Student: The target is a DUF2480 family protein from Algoriphagus.

Target sequence: MSEIVNRVTQSPIVSIDLEEIYPKEERVIFDLKPFLFQEFVLREKEFRSALKEVEWKDYSDKWVSIICSADAIVPNWAFMLVATYLTPISKGYVIGDLTELEVLISELVLGKIDLVSLTDRPVVIKGCSNFPIPLFAYGRLVSLIQDRAKSIMYGEPCSTVPLFKKSKA

Starting minibinder: NKLLKKIPKLVIKIIKFIIYIKQKGGSPFAKKQRRLLKRLADEVLAAKTEEEVEIYEEALEHNKPEVVAQLKAAEAAEENQ

Predicted structure:
């Protein structure tokens, strides 16, 4: 009984390194501005025709931010129409800026983490990254794991920083 | 002629909508919409062809329902606070 209990209390540390799973495909912008009449308003028939002439394969396997950089009257359906062309071709997209695009990518990545496997285990979140991972992803990661993890630490090459330790309930 | 009749009708539509938005408050969204609509009225007044007026009328008709929906959603959110 004492040997089994001791082995259970010595759970292995779980290491989470977002850089290993964060998508690195190219990010590009689709801007509606060139399609507008006088960079101000949309002409539906002309817009629909112009979208058919776009070389959509240029967006193949890329992450796309759909924006309008003009100070203009652009209806929601116009952005959604662009989205319909990108769905079968791109890696993914948002109707929003590049910051919003990284938020989407972060949520997709974090949704793949096996939360059950870290139950009552100490977790180390790796801090060193050669790819720019948004701070949003780290905060969201903490929110997903805190009620399951025994403890949470943030790891650097030289040291770890303790962030959270589950108290006895 | 047709152009001279269309311009005043469309400008009146735009002005009435600006007034409606102003009655809903001074949020950043509402201020932006009023600014864009004032420019739209100026473009209608400067239009030289019926085609240009039709382009601006289409823009208004696409924009108006979305702006109304956004203003109603914002009003409901404030009342629930």
């Amino acid at each position: 009984m004492s040997e089994i209990v001791n082995r259970v209390t010595q759970s292995p540390i779980v290491s989470i390194d977002l850089e290993e799973i964060y998508p690195k495909e190219e990010r590009v912008i689709f801007d509606l501005k060139p399609f507008l009449f006088q960079e101000f308003v949309l002409r539906e028939k002309e817009f629909r025709s112009a979208l058919k002439e776009v070389e959509w394969k240029d967006y193949s396997d890329k992450w796309v931010s759909i924006i309008c950089s003009a100070d203009a009257i652009v209806p929601n359906w116009a952005f959604m129409l662009v989205a319909t062309y990108l769905t079968p071709i791109s890696k993914g997209y948002v109707i929003g800026d590049l910051t919003e695009l990284e938020v989407l990518i972060s949520e997709l990545v974090l949704g793949k983490i096996d939360l059950v496997s870290l139950t009552d285990r100490p977790v180390v979140i790796k801090g060193c990254s050669n790819f720019p991972i948004p701070l949003f992803a780290y905060g969201r990661l903490v929110s997903l794991i805190q009620d399951r993890a025994k403890s949470i630490m943030y790891g650097e090459p030289c040291s770890t920083v303790p962030l959270f330790k589950k108290s006895k309930a | 002629n047709k152009l001279l009749k269309k311009i005043p009708k469309l400008v009146i539509k735009i002005i009435k909508f600006i007034i409606y938005i102003k009655q809903k408050g001074g949020s950043p969204f509402a201020k932006k919409q009023r600014r864009l609509l004032k420019r739209l009225a100026d473009e209608v007044l400067a239009a030289k062809t019926e085609e240009e007026v039709e382009i601006y009328e289409e823009a208004l008709e696409h924009n108006k329902p979305e702006v109304v929906a956004q203003l109603k959603a914002a009003e409901a959110a404030e009342e629930n606070q």

Every structure and outcome here is a computed prediction, not a laboratory measurement.

Before I order alanine 59 to leucine, is it predicted to hurt binding? The binder's Ala59 rests against the target's Val41.

Tutor: Yes, predicted binding suffers greatly. Leucine reaches the target's Val41, Ile73 and Pro75, but the binder loses its packing on target Phe37 and its salt bridge to target Arg43. The bulkier side chain probably shifts helix 3, where it sits.

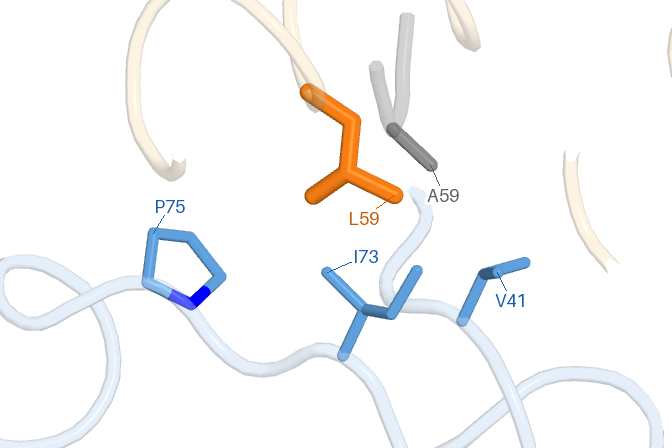
Alanine 59 to leucine, with the old side chain gray, the new one orange, and target Val41, Ile73 and Pro75 blue. Throughout, dashed lines are the polar contacts of just the one model drawn; the description keeps to bonds found in a majority of the models.

Student: What is expected from leucine 40 to methionine, isoleucine 55 to asparagine and asparagine 63 to tryptophan? Leu40 touches target Phe40 and Ile73, Ile55 touches target Phe37 and Arg43, and Asn63 meets target Ile73.

Tutor: Binding is likely impaired relative to the reference, our best design so far. Met40 and Trp63 keep the same partners, but Asn55 leaves target Phe37, and the salt bridge to target Arg43 disappears. Less hydrophobic cover on Phe37 may contribute, though no substitution is isolated.

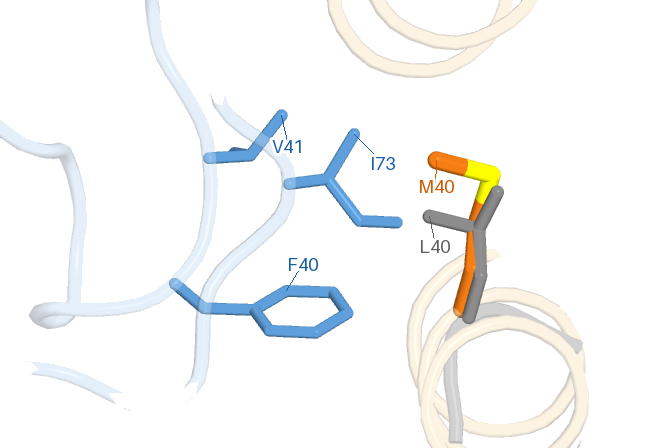
Leucine 40 to methionine, beside target Phe40, Val41 and Ile73.

Student: How would isoleucine 55 to tyrosine, alanine 59 to isoleucine and histidine 62 to methionine change the interaction? Ile55 and Ala59 together cover target Phe37, Val41 and Arg43, while His62 hydrogen-bonds to target Glu44 and Trp77 and lies against Pro75.

Tutor: They are predicted to weaken it sharply. Met62 only packs against target Trp77, Tyr55 trades target Phe37 for a hydrogen bond to the target's Leu42 backbone, and Ile59 reaches target Ile73. Crowding at 59 and lost hydrogen bonds at 62 are both plausible causes.

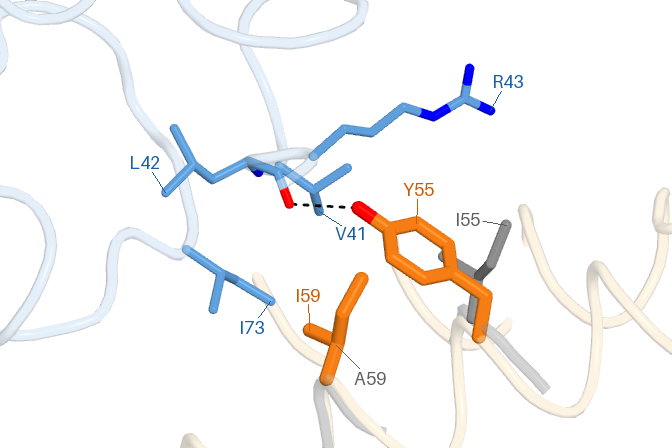
Isoleucine 55 to tyrosine and alanine 59 to isoleucine near target Val41, Leu42, Arg43 and Ile73, with the old binder overlaid on the new pose.

Student: Would leucine 40 to valine, where helix 2 meets target Phe40 and Ile73, hurt binding?

Tutor: Yes, predicted binding suffers badly, and the binder cannot be placed reliably. Valine is also hydrophobic, but it is shorter and less suited to a helix, so it may fail to span those target residues.

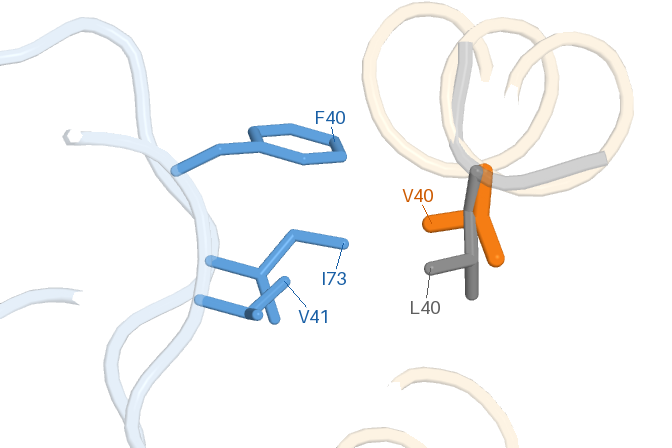
Leucine 40 to valine, with target Phe40, Val41 and Ile73.

Student: Give me the expected outcome of leucine 40 to glutamine, tyrosine 56 to arginine and asparagine 63 to glutamine. Leu40 and Asn63 share target Ile73, while Tyr56 covers target Phe37 and Val41 and hydrogen-bonds to Gln38.

Tutor: Likely severely impaired relative to the reference. No dependable arrangement emerges, so the new contacts are unknown. Polar side chains at 40 and 56 presumably suit this hydrophobic surface poorly.

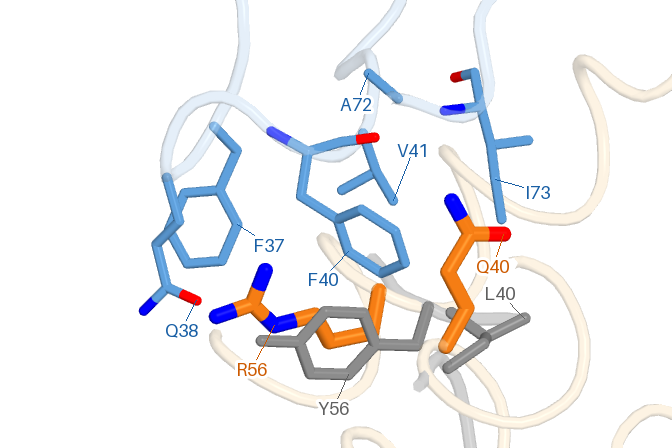
Leucine 40 to glutamine and tyrosine 56 to arginine, overlaid on the reference pose near target Phe37, Gln38, Phe40, Val41 and Ile73.

Student: How would lysine 32 to glutamate, glutamate 58 to glycine and glutamate 66 to leucine affect the interaction? Lys32 grazes target Asp71, while Glu58 and Glu66 hydrogen-bond to the target backbone at Glu44 and Asn76, respectively.

Tutor: They are expected to weaken it. Glu32 puts negative charge near target Asp71, Gly58 makes no lasting contact, and Leu66 only brushes target Pro75 and Trp77. Binder Arg39 gains a salt bridge to Asp71, but repulsion, lost hydrogen bonds and a helix loosened by glycine may outweigh it.

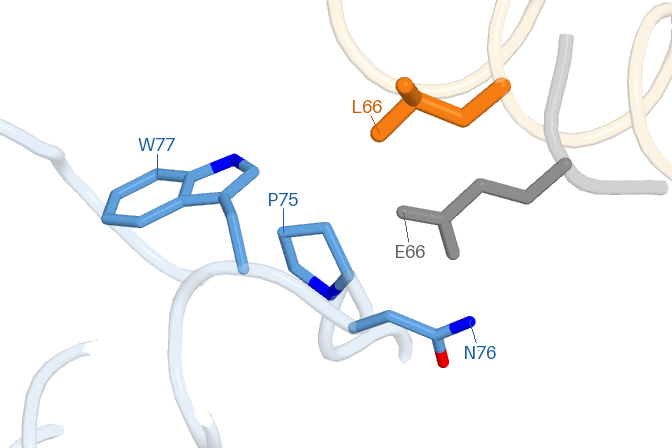
Glutamate 66 to leucine, beside target Pro75, Asn76 and Trp77.

Student: Before I order arginine 39 to methionine, leucine 40 to methionine and histidine 62 to phenylalanine, do they hurt binding? Arg39 and Leu40 lean on target Phe40, and His62 bonds to target Glu44 and Trp77.

Tutor: Yes, predicted binding drops steeply. Both methionines preserve the packing partners, but Phe62 only skims target Glu44 and Trp77. Its ring cannot supply histidine's hydrogen bonds, a plausible cost, though the methionines may contribute too.

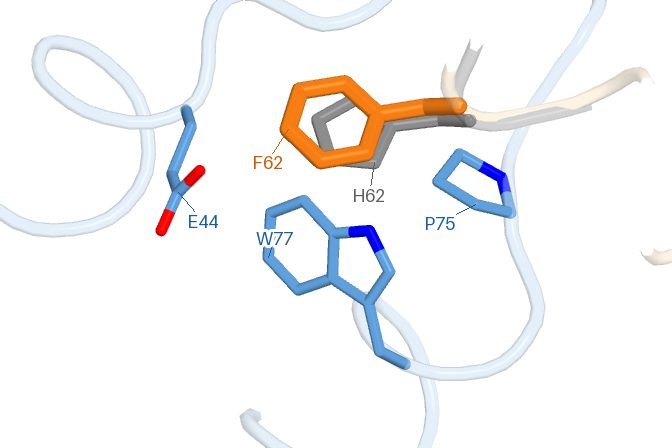
Histidine 62 to phenylalanine, with target Glu44, Pro75 and Trp77.

Student: What is the forecast for leucine 40 to alanine, isoleucine 55 to lysine and alanine 59 to asparagine? Together, the original residues cover target Phe37, Phe40, Val41, Arg43 and Ile73.

Tutor: Predicted binding is far poorer than in the reference, which is still the starting design. There is no trustworthy pose to inspect, but this variant probably strips away hydrophobic packing, and lysine could repel target Arg43.

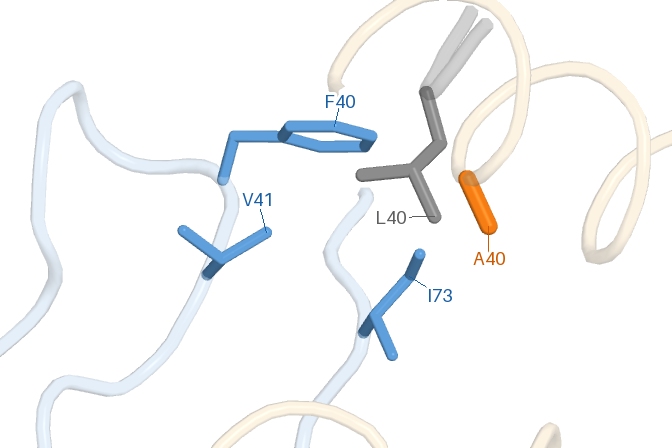
Leucine 40 to alanine, overlaid on the reference pose beside target Phe40, Val41 and Ile73.

Student: How would arginine 39 to lysine, glutamate 43 to arginine and tyrosine 56 to phenylalanine change the interaction? Arg39 and Glu43 touch target Phe40, and Tyr56 meets target Phe37, Gln38 and Val41.

Tutor: They are predicted to strengthen it, and this variant becomes the reference. All three keep their packing. Lys39 adds a salt bridge and a backbone hydrogen bond to target Asp71, while binder Arg43 takes over hydrogen bonding to target Gln38 from the tyrosine. These gains may outweigh looser contact with target Glu44 and Trp77, but the credit cannot be divided.

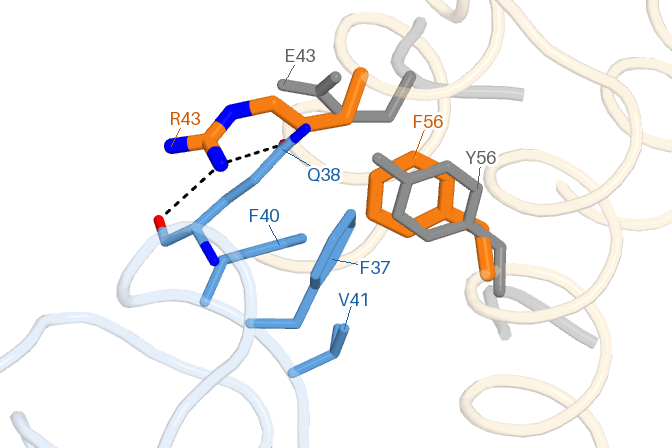
Tyrosine 56 to phenylalanine and glutamate 43 to arginine, with target Phe37, Gln38, Phe40 and Val41.

Student: Would phenylalanine 56 to tryptophan, alanine 59 to isoleucine and histidine 62 to lysine hurt binding? Phe56 covers target Phe37 and Val41, Ala59 shares Val41, and His62 now only grazes target Glu44.

Tutor: Yes, modelled binding suffers greatly. Lys62 forms a salt bridge with target Glu44, but Trp56 moves from target Phe37 to Gln38. Ile59 now meets Phe37, and binder Ile55 loses its packing. The added bulk probably disturbs the seating of helix 3.

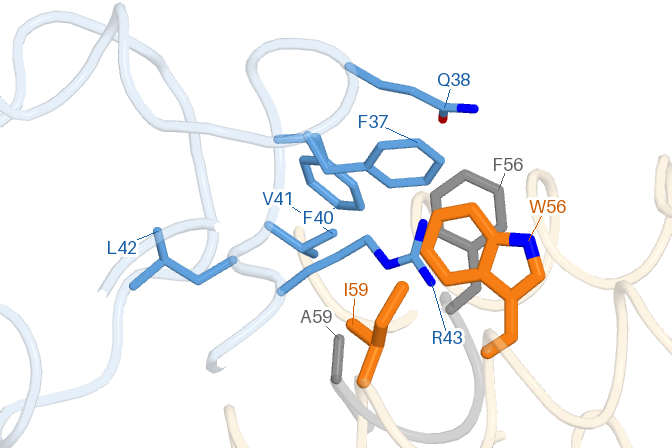
Phenylalanine 56 to tryptophan and alanine 59 to isoleucine, near target Phe37, Gln38, Val41 and Arg43.

Student: Report the expected outcome of glutamate 66 to aspartate. Glu66 lies against target Pro75 and Asn76 and hydrogen-bonds to the latter's backbone.

Tutor: Likely improved, making this the new reference. Asp66 keeps that backbone bond and adds one to the side chain of target Asn76. Binder His62 also regains packing on target Pro75 and Trp77 and its hydrogen bond to Trp77. The same charge on a shorter side chain seems to let this region fit more closely.

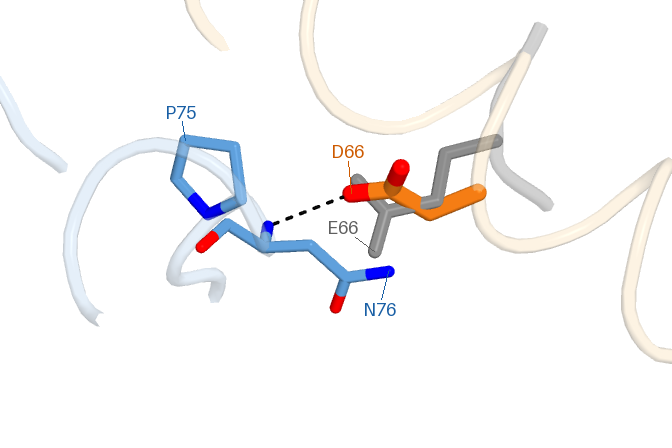
Glutamate 66 to aspartate, beside target Pro75 and Asn76.

Student: What would lysine 39 to arginine, arginine 43 to glutamate and histidine 62 to isoleucine do to the interaction? The current residues hydrogen-bond to target Asp71, Gln38 and Trp77, respectively.

Tutor: They are expected to weaken it greatly. Arg39 and Glu43 still touch target Phe40, and Ile62 rests on target Pro75 and Trp77, but those hydrogen bonds and the salt bridge from 39 vanish. Packing alone appears insufficient across these positions.

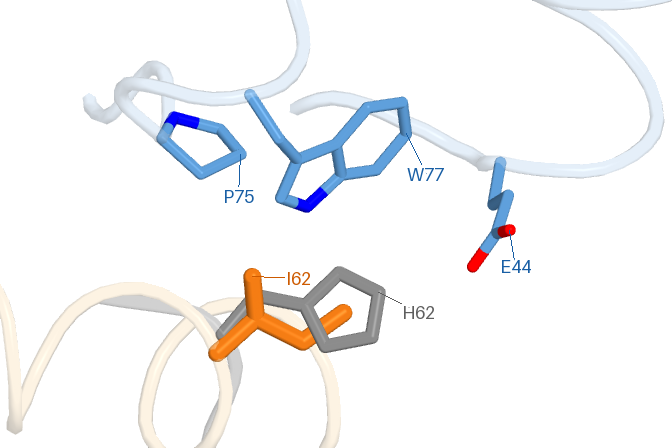
Histidine 62 to isoleucine, with target Glu44, Pro75 and Trp77.

Student: Before I order phenylalanine 17 to leucine, does it hurt binding? Phe17 sits in helix 1, without sustained target contact.

Tutor: No, it is predicted to be essentially neutral, so the reference stays. Leu17 also remains off the interface, which probably explains the tolerance.

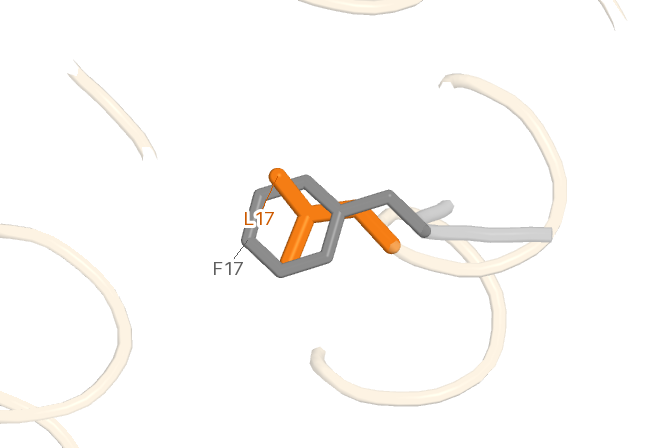
Phenylalanine 17 to leucine, with no target residue close enough to draw.

Student: What is expected from leucine 36 to valine, lysine 39 to glutamate and isoleucine 55 to tryptophan? Leu36 lies against target Asp71, Ala72 and Ile73, Lys39 forms a salt bridge with that aspartate, and Ile55 touches target Phe37 and Arg43.

Tutor: Predicted binding is severely impaired relative to the reference. Val36 no longer reaches target Ala72, and Glu39 keeps target Phe40 but loses both bonds to Asp71. Trp55 retains its partners, yet binder Phe56 leaves target Phe37 and binder Glu51 loses its salt bridge to target Arg43. Reversed charge at 39, shorter reach at 36 and bulk at 55 could each contribute.

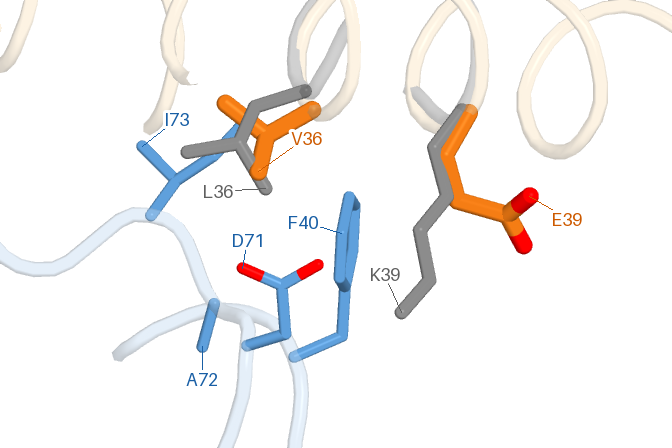
Leucine 36 to valine and lysine 39 to glutamate, with target Phe40, Asp71, Ala72 and Ile73.

Student: How would lysine 2 to leucine change the interaction? Lys2, in helix 1, has no regular partner on the target.

Tutor: It likely wouldn't change it, and Lys2 is retained. Leucine finds no partner either, so this charge seems unimportant to the interface.

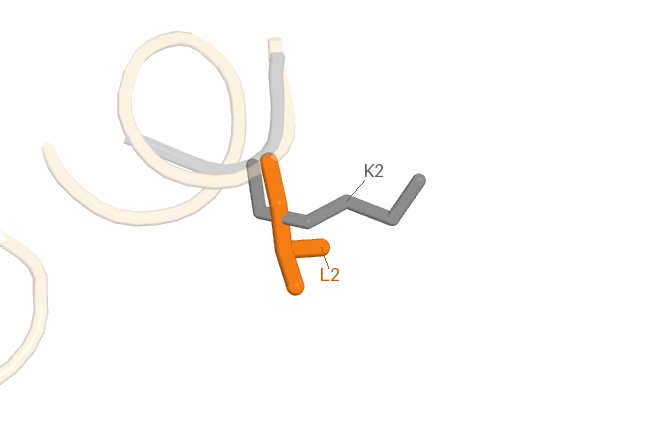
Lysine 2 to leucine, with no target residue in drawing range.

Student: Would asparagine 1 to serine hurt binding? Asn1 lies in the binder's terminal loop and holds no lasting contact with the target.

Tutor: No, predicted binding is about the same, and the substitution is not kept. Serine is similarly unengaged, presumably too distant to matter.

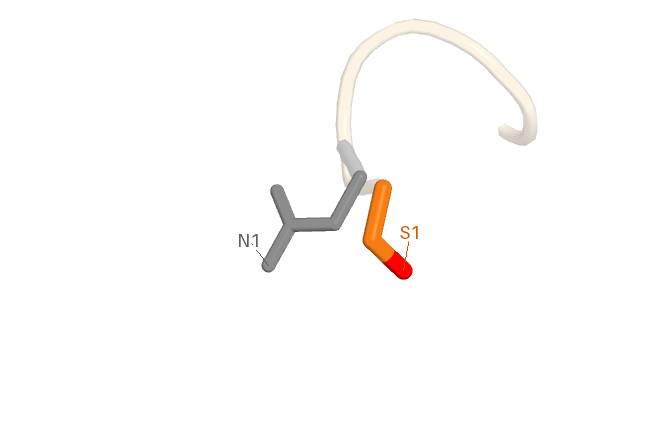
Asparagine 1 to serine, with no target residue near enough to show.

Student: What is the expected outcome of lysine 16 to arginine? Lys16, in helix 1, makes no persistent target contact.

Tutor: Likely comparable to the reference, which stands. Arginine keeps the charge and gains no target contact, so it probably changes little.

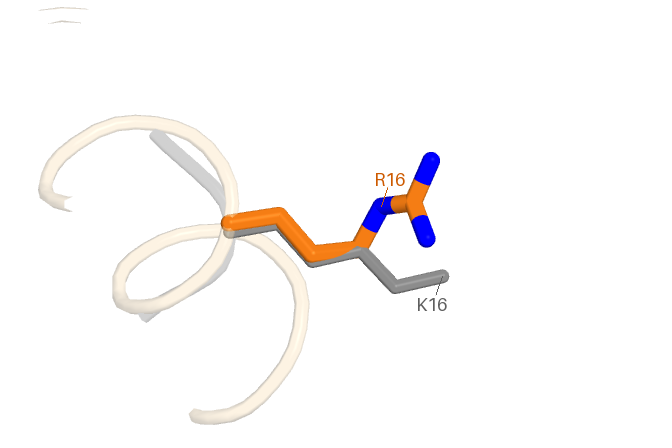
Lysine 16 to arginine, with no target residue close enough to draw.

Student: Which design comes out best overall?

Tutor: The one carrying arginine 39 to lysine, glutamate 43 to arginine, tyrosine 56 to phenylalanine and glutamate 66 to aspartate. It is predicted to bind far better than the starting design, and its interface is modelled with confidence.

Final minibinder: NKLLKKIPKLVIKIIKFIIYIKQKGGSPFAKKQRRLLKKLADRVLAAKTEEEVEIFEEALEHNKPDVVAQLKAAEAAEENQ

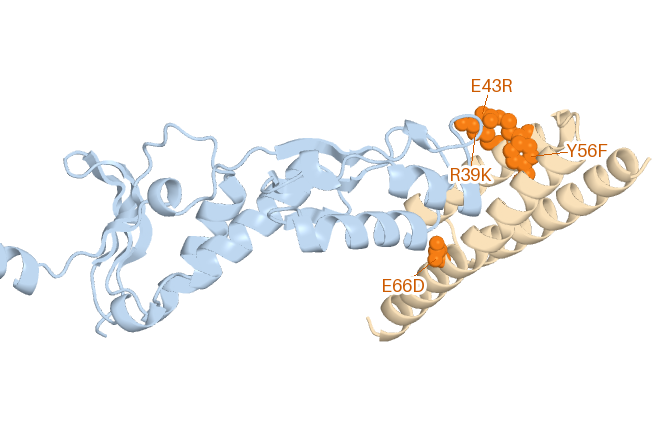
The final complex, with the target pale blue, the binder pale orange, and side chains that differ from the start as orange spheres.

Student: So what does this target want from a binder?

Tutor: The predictions favor a closely fitted hydrophobic center on helices 2 and 3. Binder Leu36 and Leu40 together cover target Phe40, Ala72 and Ile73, while binder Ile55, Phe56 and the small Ala59 cover target Phe37 and Val41.

Around that center, they favor well-matched polar groups: positive Arg35 and Lys39 facing target Asp71, binder Arg43 bonding to target Gln38, and negative Glu51 facing target Arg43. Further along helix 3, His62 both packs against and hydrogen-bonds to target Trp77, and the short Asp66 engages target Asn76.

The clearest predicted warnings, from single substitutions, are against valine at 40 and leucine at 59. Combined variants also argue, less directly, against polar or oversized side chains in the center, negative charge near target Asp71, and replacing His62. The substitutions in helix 1 and the terminal loop, away from the target, make little predicted difference.